Engineer: The target is an HMA domain-containing protein from Hyphomicrobiales.

Target sequence: MSNLTDLSLVLKGFQMETVEMNVVGMDCASCVAKVDKGLRALPGVLDVNVSLNSTIAIVQIDPEIIGADILHETVVDLGYKVSN

Starting minibinder: SSEVRRKAREILRSLPRDFSREAAEAYARLVRKRLKGLSEDQAERIREAMIEVQEGNEKAIEKLADVAEELSEEKREKLLEEIARFVRYVRRAQ

Analyst: All structures and outcomes here are computed predictions, with no binding measurements behind them.

Engineer: The first round is Y27→H, in the binder's helix 2, where the tyrosine rests against target P43. What happens?

Analyst: It ranks lower than the starting design, which stays as the template, meaning the best design so far. The variant has no reliable placement on the target. Aromatic rings stack well on proline, and the smaller histidine may cover P43 less well.

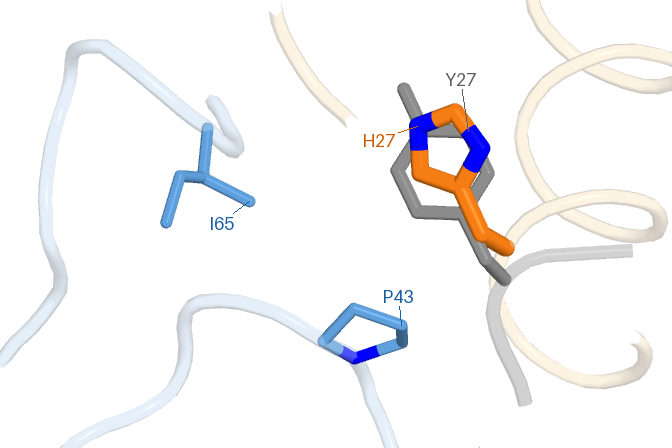
Y27→H near target P43 and I65, with the old side chain gray, the new one orange and target residues blue. Each close-up shows one of several predicted models, with close polar atoms joined by dashes; the text counts only contacts that most of the models share.

Engineer: Binder K33, also in helix 2, lies against target I70 and forms a salt bridge with D77. What about K33→H?

Analyst: Predicted binding is greatly reduced, and the pose is uncertain. Lysine offers a greasy stem for the isoleucine and a positive tip for the aspartate. Histidine, shorter and mostly neutral, probably cannot do both jobs.

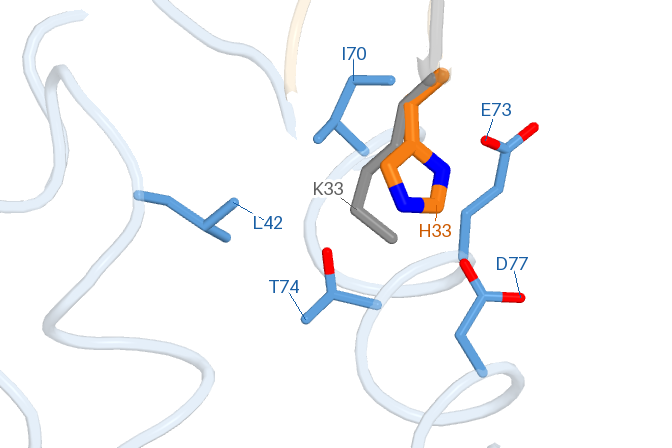
K33→H overlaid on the template's pose, near target I70, E73 and D77.

Engineer: Its neighbor R34 hydrogen-bonds to the backbone of target I65 and leans on I70. How does R34→F fare?

Analyst: It ranks far worse, with no dependable binding geometry. Phenylalanine could in principle sit against an isoleucine, but its ring cannot donate that hydrogen bond, which may be the costly loss.

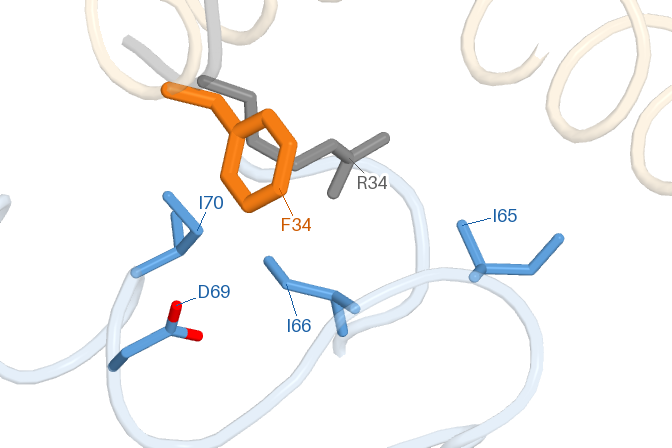
R34→F overlaid on the template's pose, near target I65, I66 and I70.

Engineer: What does A26→T do, where a helix 2 alanine touches target P43?

Analyst: The variant is predicted to bind much more weakly, and its contacts are unresolved. Threonine branches close to the backbone, so it may crowd the proline or make the helix less stable.

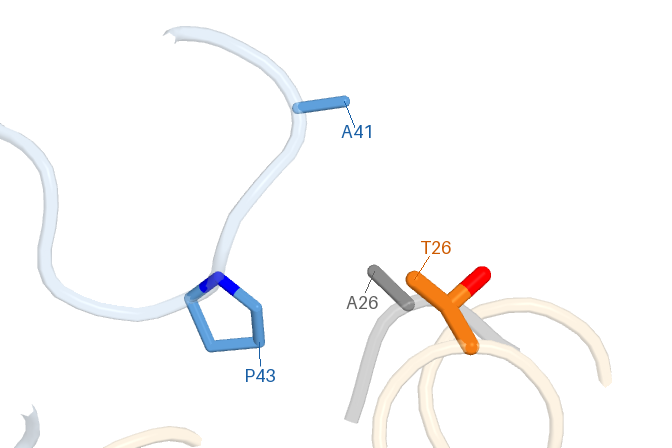
A26→T beside target A41 and P43.

Engineer: Back at the binder tyrosine on target P43, how does Y27→F compare?

Analyst: It ranks far lower, without a trustworthy pose. Only the hydroxyl is removed, and histidine costs less, so a polar group on the ring may matter. The tyrosine's contacts show no hydrogen bond to the target that would explain this.

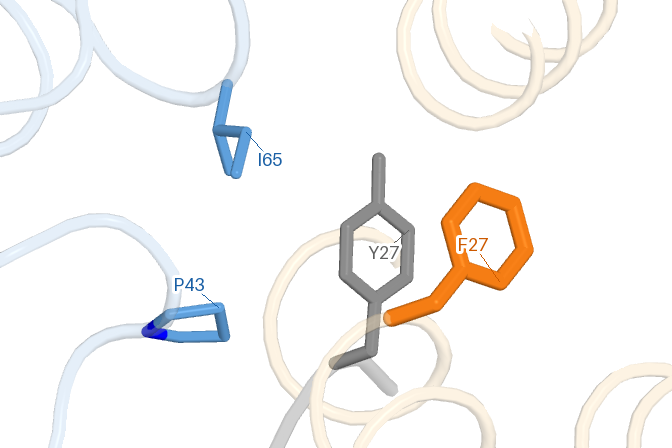
Y27→F beside target P43 and I65.

Engineer: In binder helix 5, R88 only grazes target E64 and I65, while Y89 sits against P43 and I65. What comes of R88→M + Y89→Q?

Analyst: Predicted binding is sharply reduced, and no clear docking emerges. Losing the aromatic cover over P43 and I65 is a plausible cause, but so is losing a positive charge near E64. The pair cannot be separated here.

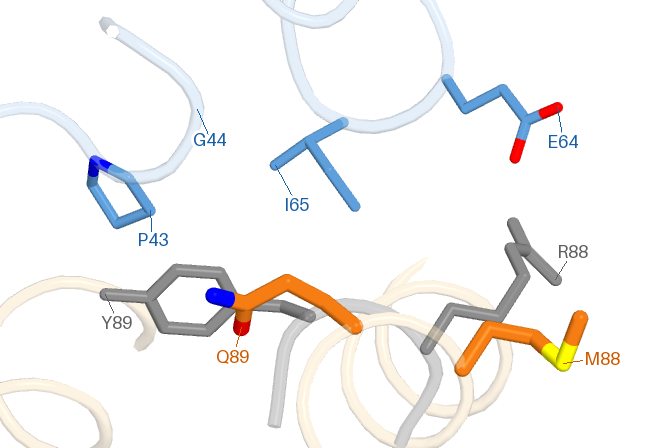
R88→M + Y89→Q overlaid on the template's pose, near target P43, E64 and I65.

Engineer: And K33→N, at the lysine spanning target I70 and D77?

Analyst: That ranks far worse and leaves the placement in doubt. Asparagine is polar but short and uncharged, which suggests that polarity alone does not substitute for lysine's reach and charge.

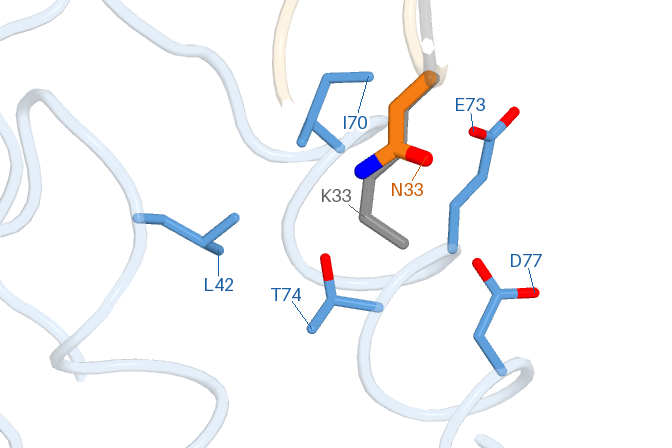
K33→N overlaid on the template's pose, near target I70, E73 and D77.

Engineer: Binder K7, in helix 1, has no consistent contact with the target. What is the effect of K7→R?

Analyst: It ranks higher and becomes the template. The arginine makes no lasting contact either, so the interface does not explain the gain. It keeps the charge and may favor the helix a little more.

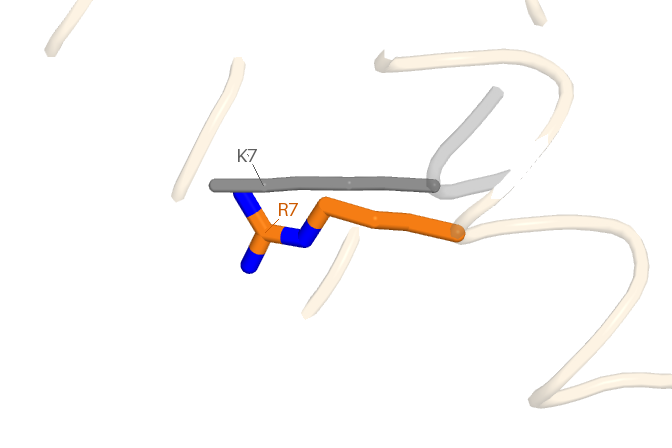
K7→R, with no target residue close enough to draw.

Engineer: With R7 carried forward, what about R34→Q, at the arginine that meets target I70 and the I65 backbone?

Analyst: The design is predicted to bind far more weakly, with no settled pose. Glutamine can donate hydrogen bonds, unlike phenylalanine, so the two results together suggest that arginine's length or charge also matters.

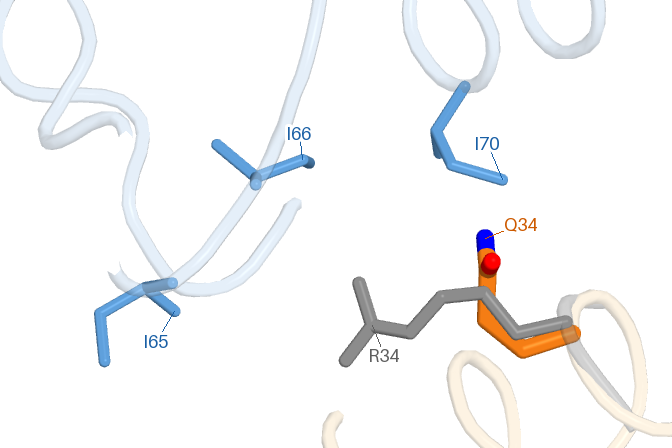
R34→Q overlaid on the template's pose, near target I65, I66 and I70.

Engineer: Binder K33 contacts target I70 and D77, and K36, in a binder loop, forms a salt bridge with target E73. How does K33→I + K36→H rank?

Analyst: Far lower, and the new contacts cannot be read reliably. The replacements strip positive charge from opposite an acidic stretch of target helix. That is the likely cost, though the share due to K36→H is unknown.

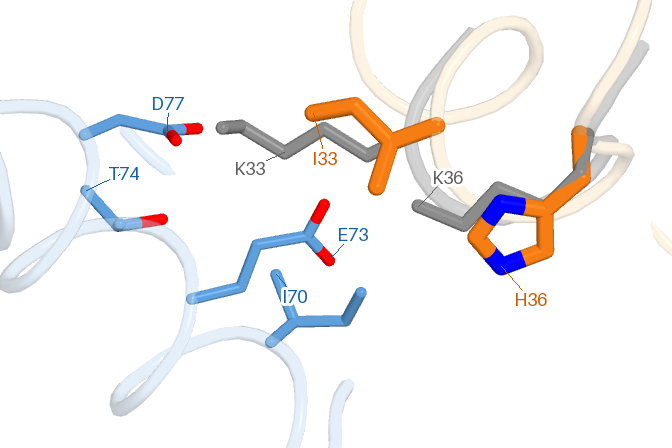
K33→I + K36→H overlaid on the template's pose, near target I70, E73 and D77.

Engineer: Suppose the replacement is just K33→L, again facing target I70 and D77?

Analyst: Predicted binding is heavily reduced, and the arrangement is uncertain. Leucine could suit I70 but offers D77 nothing. Every replacement tried here gives up a dependable positive charge, which points to the salt bridge.

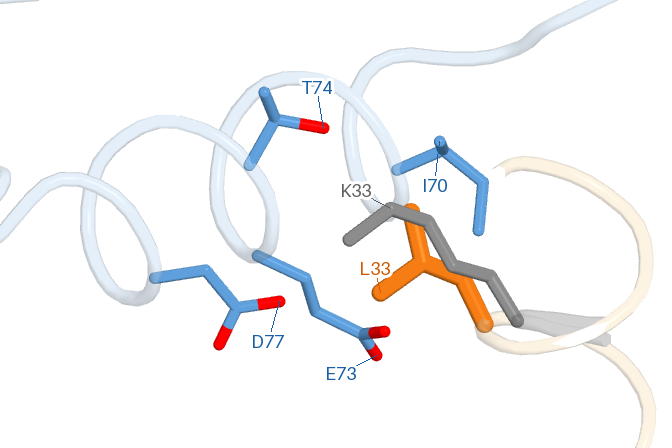
K33→L near target I70, E73, T74 and D77.

Engineer: Binder L15 lies in a loop with no persistent target contact, and Y27 rests on target P43. What does L15→V + Y27→F give?

Analyst: A design that ranks far worse and has no convincing pose. Y27→F is already very costly alone, so it could account for this. The valine's own effect cannot be judged from this round.

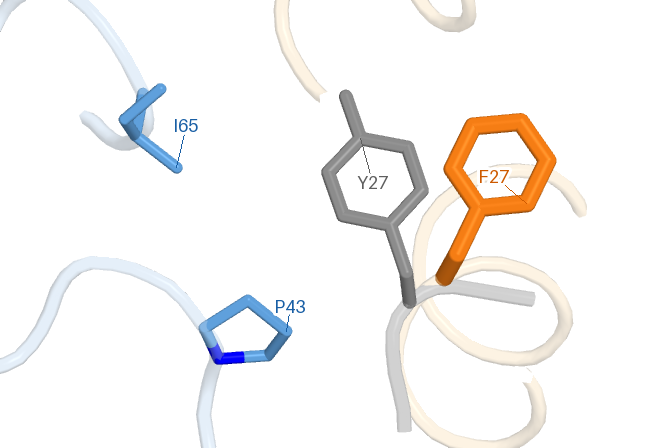
The Y27→F part of the pair, overlaid on the template's pose near target P43 and I65.

Engineer: In the template, helix 5 residue R85 hydrogen-bonds to the backbone of target E64 and touches I65. What follows from R85→G?

Analyst: Much weaker predicted binding, with the binder's position unresolved. Glycine has no side chain to make either contact, and its flexibility may also loosen the helix that holds binder Y89 and R92.

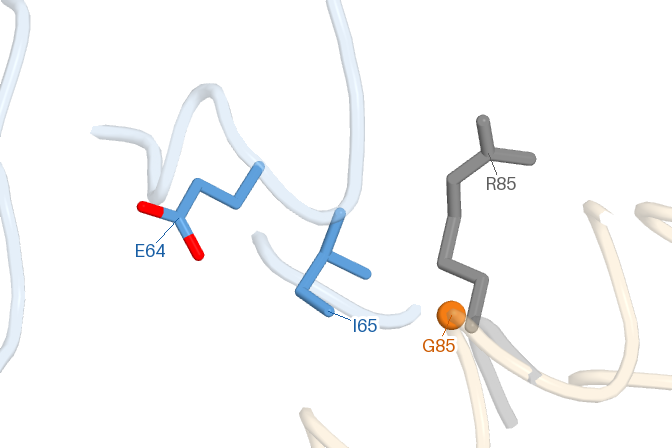
R85→G overlaid on the template's pose, near target E64 and I65.

Engineer: On helix 2, A26 touches target P43, and L30 lies against P43 and I70. How does A26→L + L30→I do?

Analyst: It ranks far lower, and no reliable complex appears. Leucine may be too bulky for the alanine's space, while isoleucine moves a branch toward the backbone. Either could spoil a close fit even though both are hydrophobic.

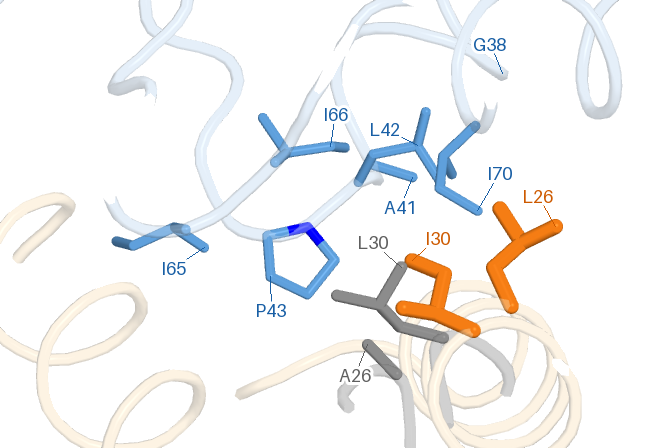
A26→L + L30→I near target A41, P43, I66 and I70.

Engineer: Next is A26→S + R92→K. The alanine meets target P43, while R92, in helix 5, lies against target F14 and E64 and forms salt bridges with D62 and E64. What is the result?

Analyst: Predicted binding is essentially unchanged, and the template stays as it is. Serine still touches P43. Lysine keeps the F14 contact and the salt bridges, though it no longer nestles against E64. A small residue at 26 and a long cation at 92 seem sufficient, at least together.

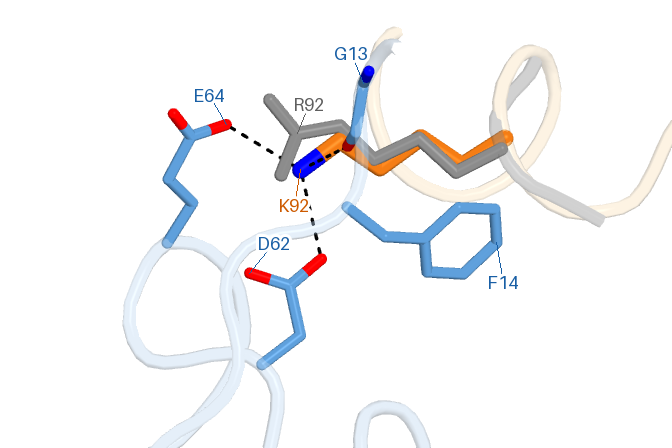
The R92→K part of the pair, near target F14, D62 and E64.

Engineer: What about R88→P, where the helix 5 arginine only brushes target E64 and I65?

Analyst: It ranks far worse, with no credible placement. Proline lacks the backbone hydrogen that a helix needs, so it probably distorts the segment between binder R85 and Y89. Loss of the charge may contribute too.

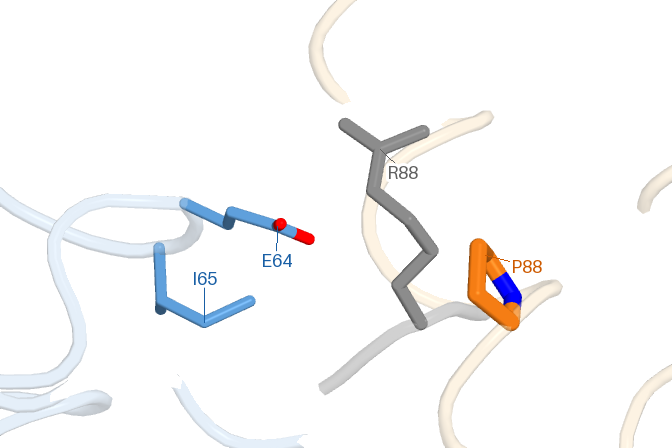
R88→P overlaid on the template's pose, near target E64 and I65.

Engineer: Binder S14, in helix 1, has no regular partner on the target. How does S14→L turn out?

Analyst: It is predicted to bind more tightly and becomes the template. Leucine settles against target V10 and L11, and the pose shifts. Binder R7 now forms a salt bridge with target D6, binder I11 touches that same aspartate, and binder R85 reaches target L9. Binder R92 gives up its packing and salt bridge with target E64. The likely gain is that a nonpolar side chain matches a hydrophobic patch on the target helix, drawing helix 1 into the interface.

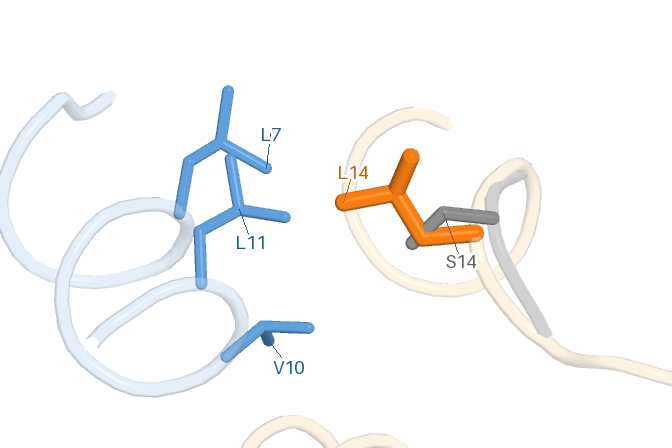
S14→L near target L7, V10 and L11, with the old binder overlaid on the new pose.

Engineer: Neither L15 in the binder's loop nor I83 in its helix 5 keeps in contact with the target. What does L15→V + I83→V do?

Analyst: Predicted binding is improved, and both replacements join the template. Neither valine makes steady contact with the target, so the contacts offer no explanation. The smaller side chains might adjust the binder's own packing, but neither can be credited alone.

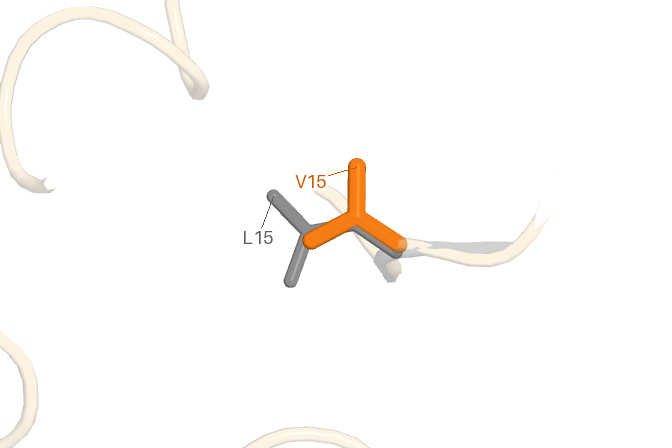
The L15→V part of the pair, with no target residue close enough to draw.

Engineer: Binder R85 now lies against target L9 and still hydrogen-bonds to the E64 backbone. How does R85→G fare on this template?

Analyst: It again ranks far lower, with an uncertain pose, so the arginine stays. The added helix 1 contacts apparently cannot make up for a missing side chain or a more flexible helix 5.

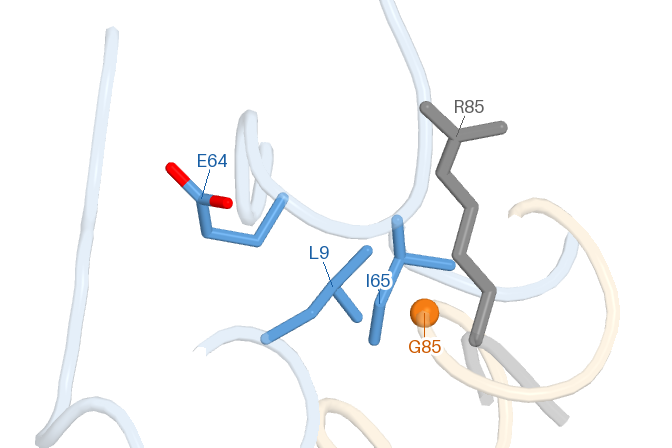
R85→G overlaid on the template's pose, near target L9, E64 and I65.

Engineer: Which design is best overall?

Analyst: The one carrying K7→R + S14→L + L15→V + I83→V. It ranks far better than the start, and its interface is predicted with confidence.

Final sequence: SSEVRRRAREILRLVPRDFSREAAEAYARLVRKRLKGLSEDQAERIREAMIEVQEGNEKAIEKLADVAEELSEEKREKLLEEVARFVRYVRRAQ

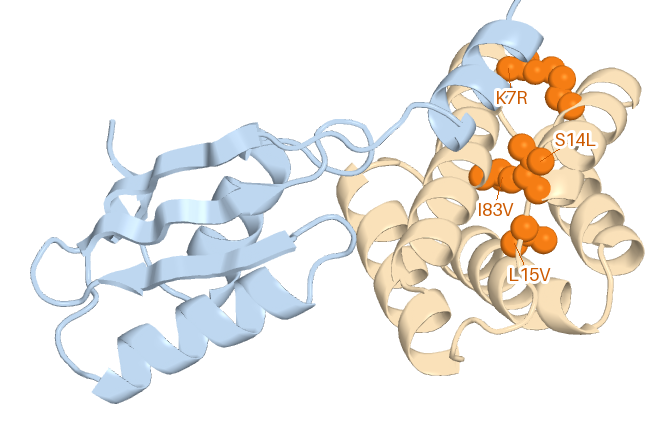
The whole final complex, with the target pale blue, the binder pale orange and side chains that differ from the start as orange spheres.

Engineer: What does this target want from a binder?

Analyst: The predictions favor a close fit over target P43, I65 and I70, provided by a small binder residue at 26, tyrosine at 27, leucine at 30 and tyrosine at 89, although the last two are only changed in pairs. They also favor leucine at binder 14, against target V10 and L11, with binder V87 joining it on V10.

Around those patches, they favor long, positive side chains. Binder K33 pairs with target D77, K36 with E73, R7 with D6 and R92 with D62, and lysine appears tolerated at 92 in the earlier pose. Binder R34 and R85 hydrogen-bond to the target backbone. Binder R88, marginal at first, ends up bonding to the backbone of target L9, K12 and G13 and forming a salt bridge with D62.

The predictions argue against neutral residues at binder 33 or 34, histidine or phenylalanine at 27, bulkier or branched side chains at 26, and glycine at 85 or proline at 88 in helix 5.